# Designing a nanobody against a cupin type-2 domain

The site considered here, on a cupin type-2 domain-containing protein from Chloroflexota, poses a problem of mixed chemistry. Its strands and loops set leucine and tryptophan among glutamate, glutamine and lysine, so a binder must cover nonpolar surface while finding partners for polar groups that it removes from water. Every structure and effect described below is computed, and none is measured.

Target sequence: MPFCNIKSRPELEVAPNAMTKTFWGENMLLSLIKLQPHTEVPTHRHTHEQVGIVLEGEVLLWIGNEQCLLKSGDCFIVPSNVDHGACTEASHSLIADIFSPIREEFIY

Starting nanobody (VHH): QVQLVESGGALVQPGGSLRLSCAASGFTVSTALIRWYRQAPGKEREWVAGMYLADGSTSYEDSVKGRFTISRDDARNTVYLQMNSLKPEDTAVYYCNVVIGQSYWGQGTQVTVSS

Modelled complex:
């Protein structure tokens, strides 16, 4: 089914107060992750290349040795196997991520 | 590496003021997030205030808004929390925190508001 129903999609917990909804094809996975205020996604890495865009709010994102406060409309690239993490302050953040290849732990 | 040392905690009367200092060393980027947290006895550490160094924007927990001000002095590499109109419920150990690639914490400074 090429059209996805976000409303009915169960949430998957990425970290405390960080919930995602994911959809995938053959080679790519879309993750719509919502971070509540005062939330941290700890530094981690994965083999999957990740690109993303902030849809709502703000998020502080670190990728390798660089760090940036991203706002709605800002985009980013996480190369394969690069350490990265994120946190929110007083505002929530909604972020769309795309992983390639499909991130196996995000399939359900 | 990043080190944070808080100072300025004291015993004060309700309605009084204090300025906490957080002396920082080892951070090298203007994009850090600087925060203050506090922990009352028997409670979990709670967020009080934050500042993004890149644009100077600040945010505050509702119960301290209008009373507390976070600021920084780049020349001294120091972050401050100015606390006015102090109340007994502000009694806590106050911690400085910085996020740059990960979260770093100071050892804390005790603030006691008591008549």
């Amino acid at each position: 089914m090429p059209f996805c129903n976000i409303k009915s999609r169960p949430e998957l917990e990425v970290a405390p107060n960080a919930m995602t909804k994911t959809f995938w094809g053959e080679n790519m996975l879309l993750s719509l992750i919502k971070l509540q205020p005062h939330t941290e996604v700890p530094t981690h890495r994965h083999t999957h290349e990740q690109v993303g865009i902030v849809l709502e709010g703000e998020v502080l994102l670190w990728i390798g040795n660089e760090q940036c406060l991203l706002k709605s409309g800002d985009c980013f690239i996480v190369p394969s196997n690069v350490d990265h993490g994120a946190c929110t302050e007083a505002s929530h953040s909604l972020i769309a991520d795309i992983f390639s290849p499909i991130r196996e732990e995000f399939i359900y | 590496q990043v080190q944070l040392v808080e100072s300025g905690g004291a015993l004060v009367q309700p309605g009084g003021s204090l300025r906490l200092s957080c002396a920082a060393s080892g951070f090298t980027v203007s994009t850090a997030l600087i925060r203050w947290y506090r922990q009352a006895p028997g409670k979990e550490r709670e967020w009080v205030a934050g500042m993004y160094l890149a644009d100077g924007s600040t945010s505050y927990e509702d119960s301290v808004k209008g009373r507390f001000t976070i600021s920084r002095d780049d020349a001294r590499n120091t972050v401050y929390l100015q606390m006015n109109s102090l109340k007994p419920e502000d009694t806590a150990v106050y911690y400085c925190n910085v996020v740059i690639g990960q979260s770093y914490w100071g050892q804390g400074t005790q603030v006691t508001v008591s008549s």

Residues are numbered sequentially along each chain, without an antibody numbering scheme. In the starting model, binder L33, Y52 and V99 rest on nonpolar surface formed by target L60, W62 and L69. Binder T31, V99 and G101 make backbone hydrogen bonds to target Q67, while binder R35 and W47 engage target E89, and binder D55 forms a salt bridge with target K71. Each candidate alters the running best, initially this starting nanobody, and is compared with it.

## 1. A32Q

Given A32Q, the candidate is expected to fall far short of the running best in binding. The original CDR1 alanine only grazes target Q67, and with glutamine the nanobody cannot be placed reliably. The position may lack room for a longer side chain, although the contacts do not establish this.

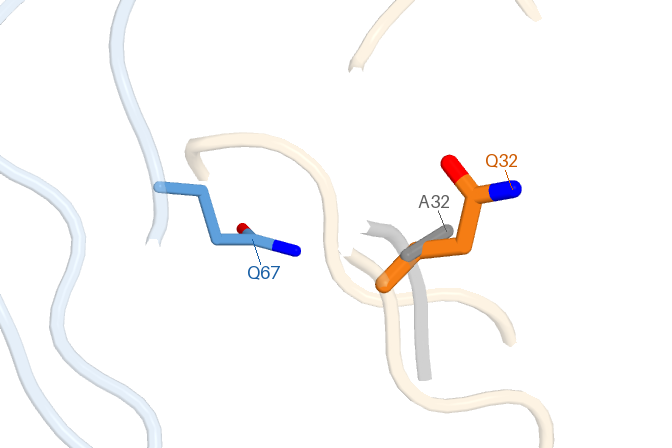
A32Q is shown near target Q67, with the old side chain in gray, the new one in orange and the target residue in blue. In every panel, a dashed line is a polar contact in that particular model; only those that persist from model to model count as bonds in the text.

## 2. Y52N/S103H

The Y52N/S103H candidate may well bind much less tightly than the running best, according to the prediction. Binder Y52 in CDR2 lies against target L60, L69 and E89, whereas binder S103 in CDR3 has no steady partner. No dependable binding mode emerges after the changes. Loss of the aromatic ring is a reasonable explanation, but the two effects cannot be separated.

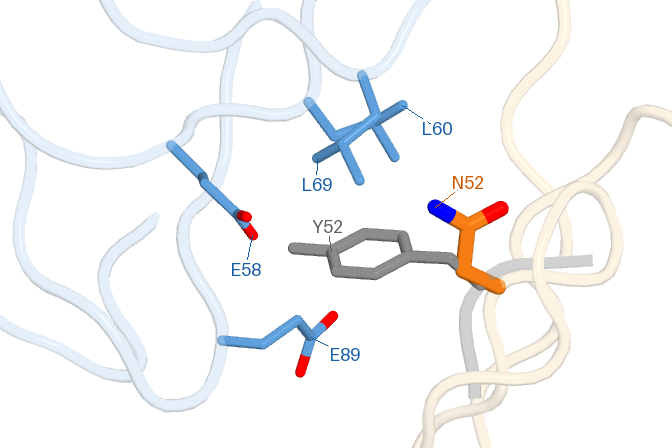
Y52N is shown with target E58, L60, L69 and E89.

## 3. S103W

In the S103W candidate, the predicted interaction is greatly weakened. Where serine makes no lasting contact, tryptophan rests against target E40 and hydrogen-bonds to it. These added contacts do not explain the loss, and they show that reaching more of the target need not improve a design.

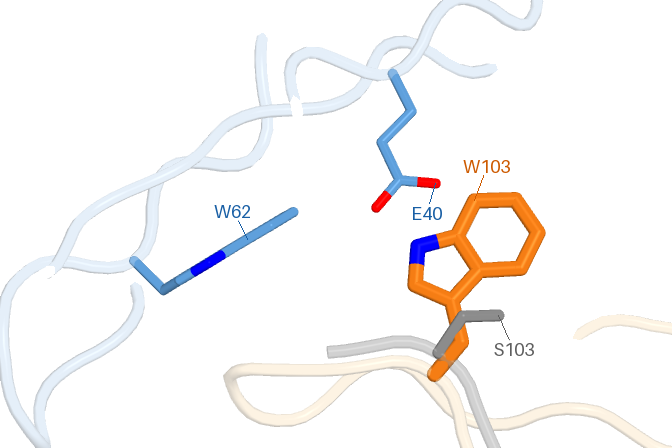
S103W is shown with target E40 and W62.

## 4. V99M

With V99M in place, the modelled nanobody plausibly binds better, and it becomes the running best. This CDR3 position keeps its contact with target W62 and its backbone hydrogen bond to target Q67, while losing valine's contact with target L60. Flexible, polarizable methionine may fit the indole ring better than branched valine does, though no new contact accounts for the gain.

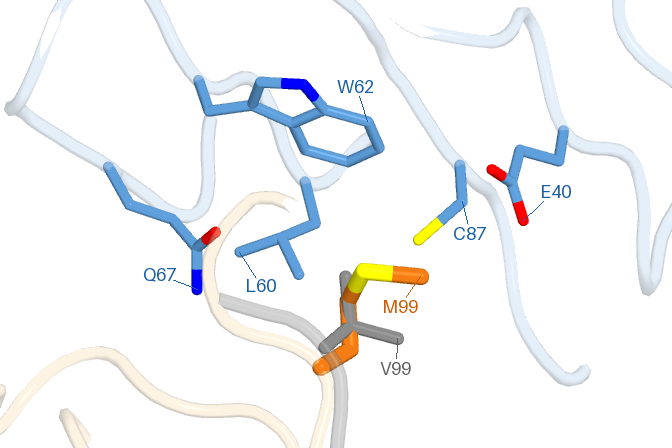
V99M is shown with target E40, L60, W62, Q67 and C87.

## 5. T31R/D55W

It would seem that T31R/D55W leaves predicted affinity far lower. Beforehand, binder T31 lies against target Q67 and bonds to it through the backbone, and binder D55 pairs with target K71. Afterwards, the complex has no reliable arrangement. Removing a negative charge and adding a positive one may disfavor the approach to that lysine, but both changes also add bulk, and neither is isolated here.

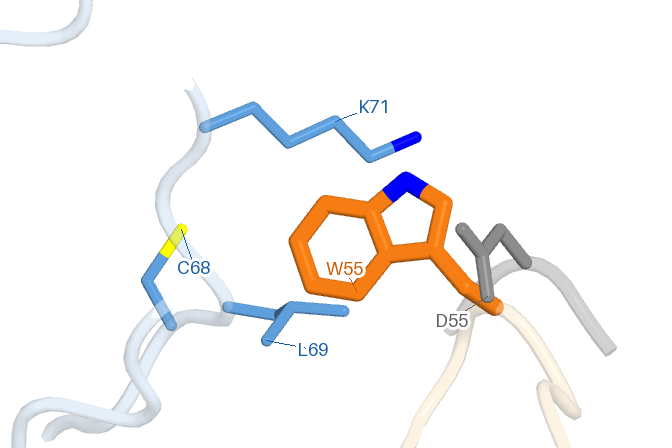
D55W is shown with target C68, L69 and K71.

## 6. I100T

Given I100T, binding is expected to fall well below that of the running best. Both isoleucine and threonine at this CDR3 position make only glancing contact with target Q67, so the interface offers no clear explanation. The smaller side chain may alter the conformation of the loop.

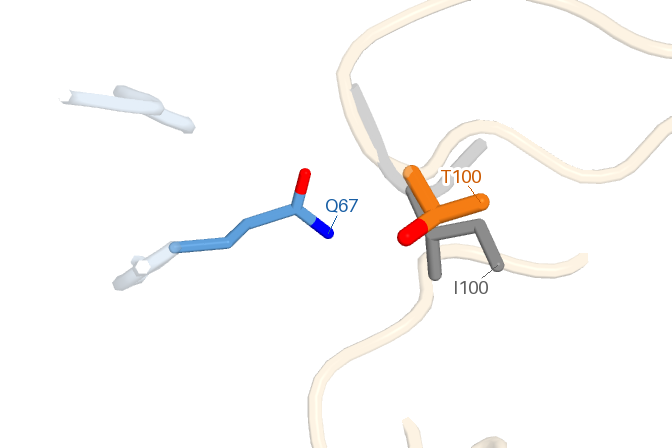
I100T is shown beside target Q67.

## 7. L33Q

Taken alone, L33Q may well give much looser binding, as modelled. The CDR1 leucine sits against target L60 and E89, and the glutamine variant finds no trustworthy placement. The likely cost is that a polar amide, which needs water or hydrogen-bond partners, replaces a hydrocarbon suited to the target leucine.

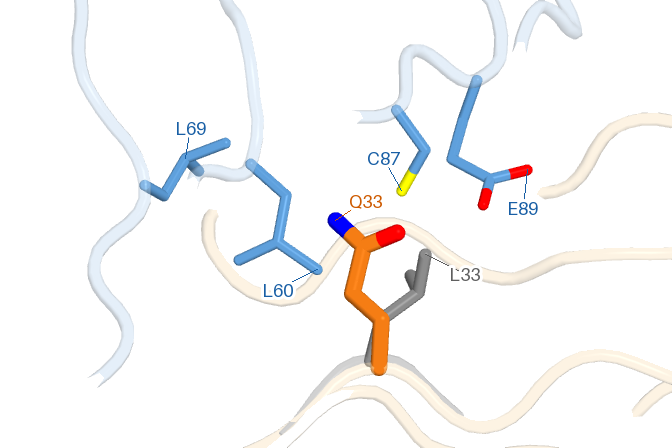
L33Q is shown with target L60, L69, C87 and E89.

## 8. T31H

In the T31H candidate, the computed interaction is roughly preserved, and the change is not carried forward. Histidine keeps threonine's packing and backbone hydrogen bond with target Q67 and adds a bond to that residue's backbone. Elsewhere, binder Y52 gains a hydrogen bond to the backbone of target L69, while binder R35 and Y52 lose packing against target E89. These gains and losses may cancel.

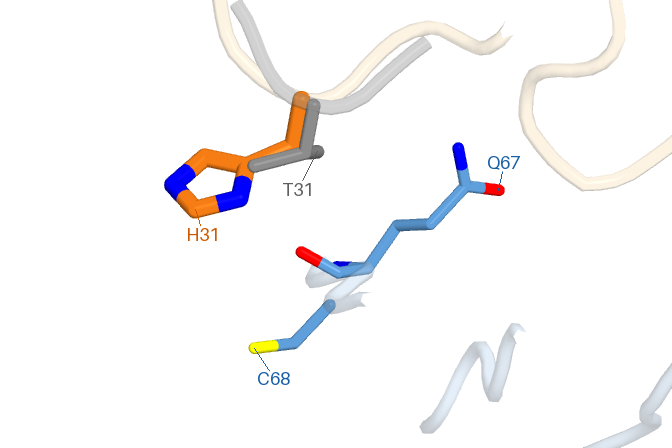
T31H is shown with target Q67 and C68.

## 9. I100Q

With I100Q in place, the nanobody is predicted to bind about as well as the running best, which keeps its isoleucine. Glutamine, like isoleucine, merely brushes target Q67. Polarity alone is therefore an unlikely reason for the threonine result, and side-chain length may matter more.

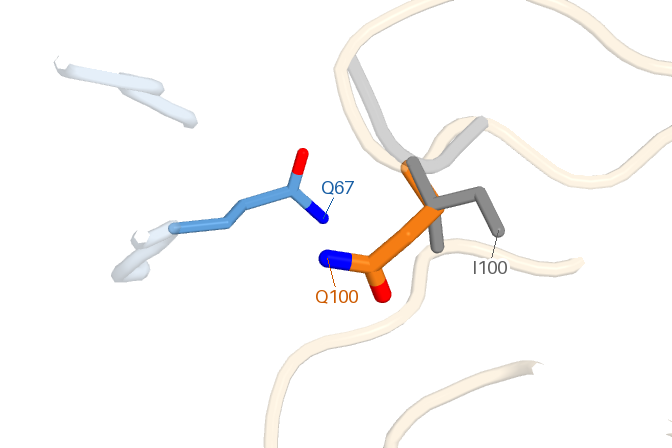
I100Q is shown beside target Q67.

## 10. Y52F

It would seem that Y52F leaves predicted affinity higher, and it joins V99M in the running best. Phenylalanine retains tyrosine's contacts with target L60, L69 and E89, and binder framework residue W47 gains packing against target E89. The ring thus appears to be the useful part. Removing the hydroxyl may spare the cost of partly burying a polar group beside the target leucines.

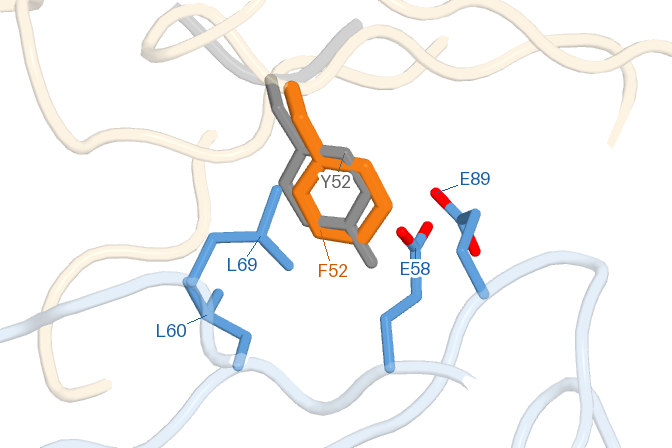
Y52F is shown with target E58, L60, L69 and E89.

## 11. I100F/G101I

Given I100F/G101I, the candidate is expected to surpass the running best in binding, and both changes are carried forward. Binder F100 settles against target Q67, which isoleucine scarcely reaches. Binder I101 keeps glycine's backbone hydrogen bonds to target W62 and Q67 and adds packing against target W62 and N65, although binder M99 loses contact with target C87. Broader coverage around intact hydrogen bonds could explain the gain, but neither change can be credited alone.

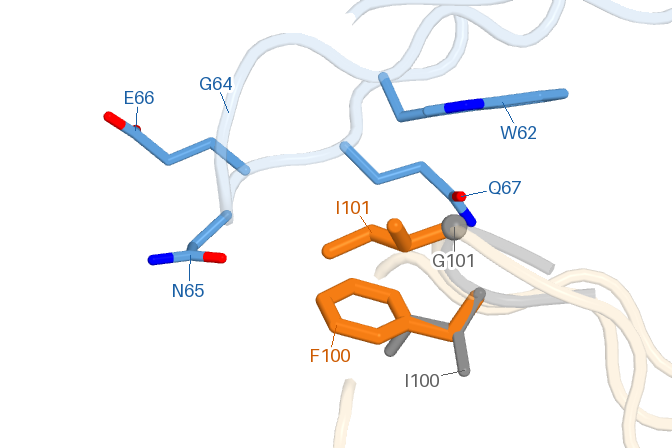
I100F and G101I are shown with target W62, G64, N65, E66 and Q67.

## 12. L33R/I101L

By prediction, the L33R/I101L candidate may well bind far less tightly than the running best. Binder L33 ordinarily meets target L60 and E89, and binder I101 engages target W62, N65 and Q67, but the altered nanobody has no well-defined position. The result resembles that of L33Q, suggesting that position 33 tolerates polar groups poorly despite the nearby glutamate. A contribution from I101L cannot be excluded.

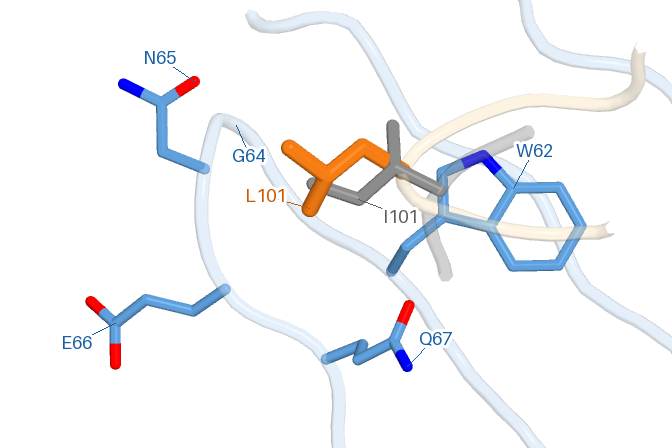
I101L is shown with target W62, G64, N65, E66 and Q67.

## 13. S59T

In the S59T candidate, the modelled interaction is weakened. The CDR2 serine lies just within reach of target E89 and A90, and threonine makes firmer contact with the alanine. Binder R35 gains a salt bridge to target E89, but both it and binder W47 lose their packing there. The added methyl group may disturb a close fit that the ion pair does not replace.

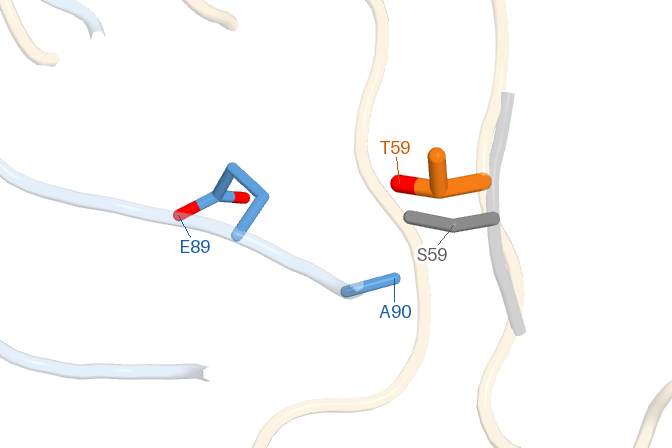
S59T is shown with target E89 and A90.

## 14. D55N/F100R

With D55N/F100R in place, the nanobody is predicted to bind much worse. Neutral N55 of the binder loses the salt bridge and only skims target L69 and K71. Binder R100 trades packing against target Q67 for a hydrogen bond to the backbone of target N65, and binder R35 gains a salt bridge to target E89. Either lost interaction could contribute, and the new polar contacts apparently do not compensate.

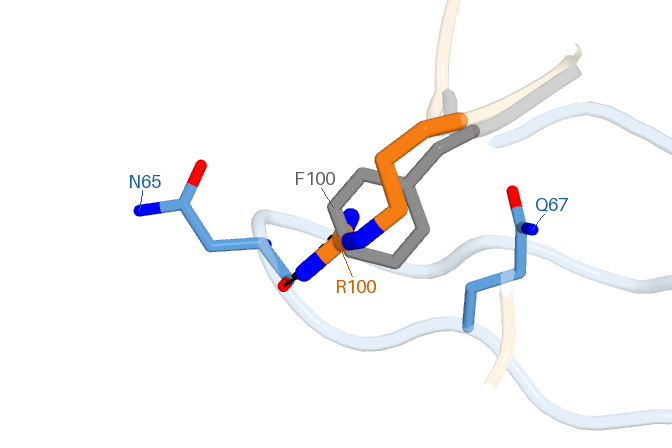
F100R is shown with target N65 and Q67.

## 15. F100S

It would seem that F100S leaves computed affinity lower. Serine hardly reaches target Q67, against which the phenyl ring rests, although binder M99 gains contact with target L60. Because binder I101 is unchanged, this comparison supports a contribution from F100 itself, perhaps through shielding the hydrogen bonds around the target glutamine from water.

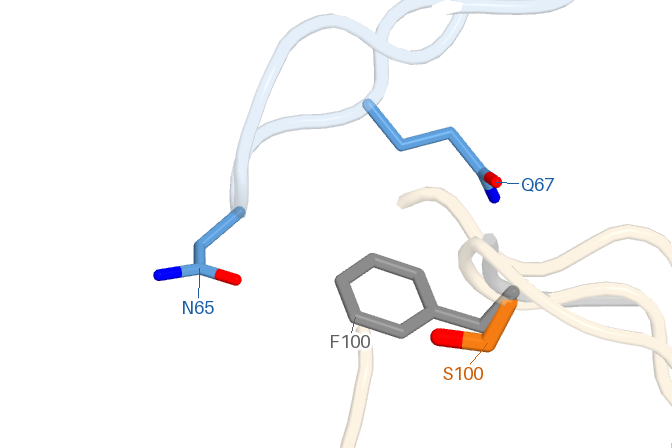
F100S is shown with target N65 and Q67.

## 16. D55W

Given D55W, the candidate is expected to fall far behind the running best in binding. Tryptophan lies against target L69 and K71 but cannot reproduce aspartate's salt bridge to the lysine. Binder W47 and F52 lose packing against target E89, and binder I101 loses its backbone bond to target W62. In exchange, binder R35 forms an ion pair with target E89 and binder F52 reaches target C68. Lost charge pairing and a shifted interface probably both matter, and the large penalty arises here without T31R.

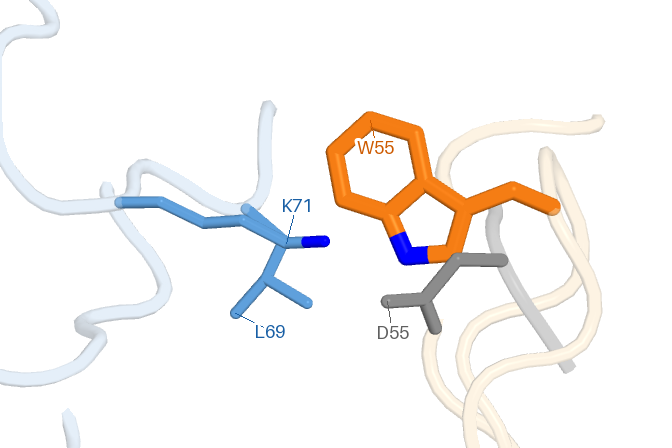
D55W is shown with target L69 and K71.

## 17. G50Y

Taken alone, G50Y may well loosen binding, according to the model. The CDR2 glycine has only marginal contact with target E89, whereas tyrosine presses against it and hydrogen-bonds to target E58. Neighboring binder residues rearrange: R35 gains a salt bridge to target E89, W47 meets target A90 and F52 meets target C68. However, R35 and W47 lose their packing against target E89, and F52 leaves target L60. The new ring seems to displace contacts more useful than those it creates.

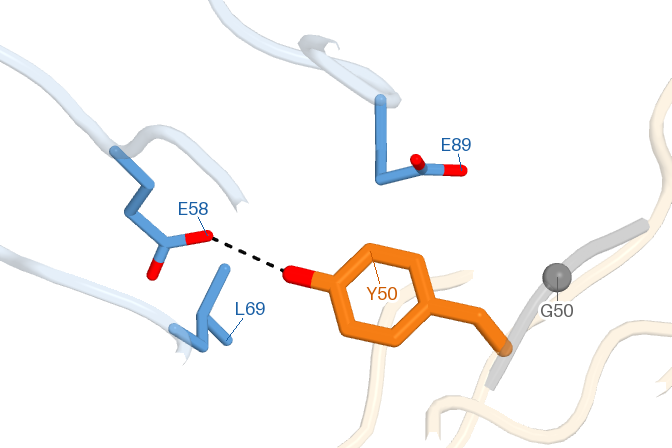
G50Y is shown with target E58, L69 and E89.

## 18. I101W

In the I101W candidate, the predicted interaction is sharply weakened. Tryptophan spreads over target T43, W62, G64 and D83, bonds to the backbone of target G64 and retains the backbone hydrogen bond to target Q67. It gives up isoleucine's backbone bond to target W62 and its contact with target N65. Accommodating the indole may pull the CDR3 backbone out of a favorable alignment.

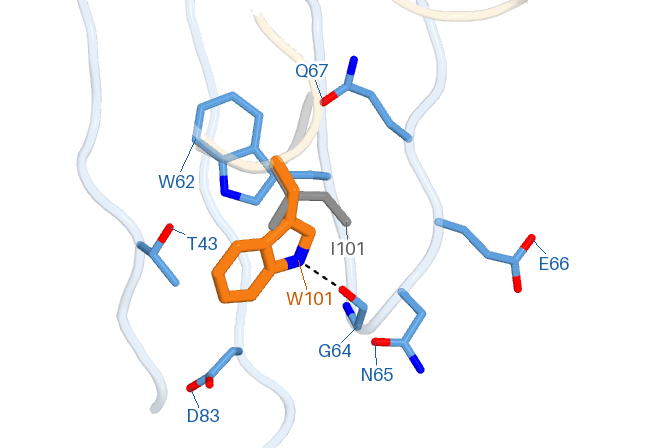
I101W is shown with target T43, W62, G64, N65, E66, Q67 and D83.

## 19. F52V

With F52V in place, the modelled nanobody plausibly binds far worse. Phenylalanine spans target L60, L69 and E89, of which valine reaches only L69. Binder R35 and W47 also lose packing against target E89, although R35 gains a salt bridge there and binder T31 gains packing against target Q67. Hydrophobicity alone appears insufficient, and the position seems to need the breadth of a ring.

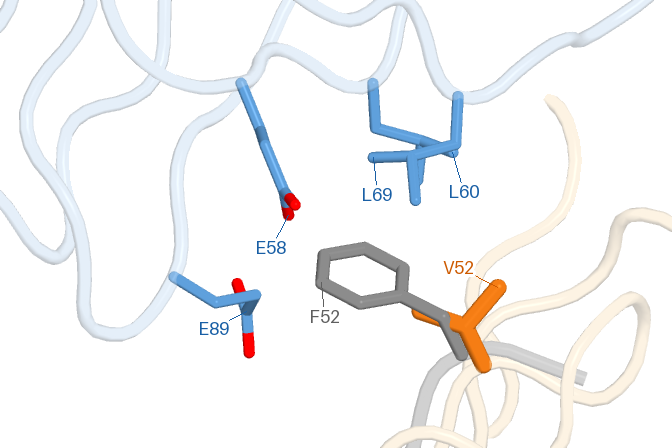
F52V is shown with target E58, L60, L69 and E89.

## The resulting design and the preferences of the site

The overall best design carries Y52F/V99M/I100F/G101I. It is predicted to bind far better than the starting nanobody, and its interface is modelled with confidence.

Final sequence: QVQLVESGGALVQPGGSLRLSCAASGFTVSTALIRWYRQAPGKEREWVAGMFLADGSTSYEDSVKGRFTISRDDARNTVYLQMNSLKPEDTAVYYCNVMFIQSYWGQGTQVTVSS

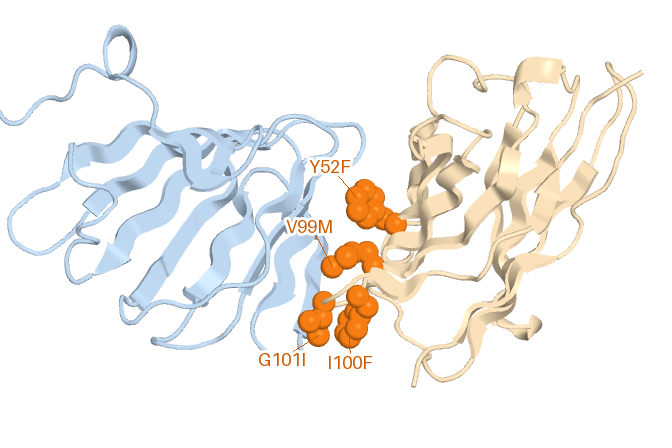
The whole final complex is shown with the target in pale blue, the binder in pale orange and the side chains that differ from the start as orange spheres.

The predictions favor well-fitted nonpolar side chains over the target's hydrophobic surface. Binder L33 covers target L60, and an aromatic ring at binder position 52, preferably phenylalanine, spans target L60 and L69. In CDR3 they favor M99 against target W62, together with the pair F100 and I101, while retaining backbone hydrogen bonds to target W62 and Q67.

Around this core, they favor aspartate at binder position 55 opposite target K71, and undisturbed packing of binder R35 and W47 against target E89, although those two binder residues are never varied directly. Binder position 31 accepts threonine or histidine, both of which maintain the backbone bond to target Q67.

The predictions disfavor polar replacements at binder position 33, loss of the ring at 52, loss of the charge at 55, and serine or threonine at 100. They also disfavor the larger side chains tried at 32, 50, 59 and 103, and tryptophan at 101. On this target, added contact appears most useful when the existing hydrogen bonds, the charge pairing with K71 and the packing around E89 all remain intact.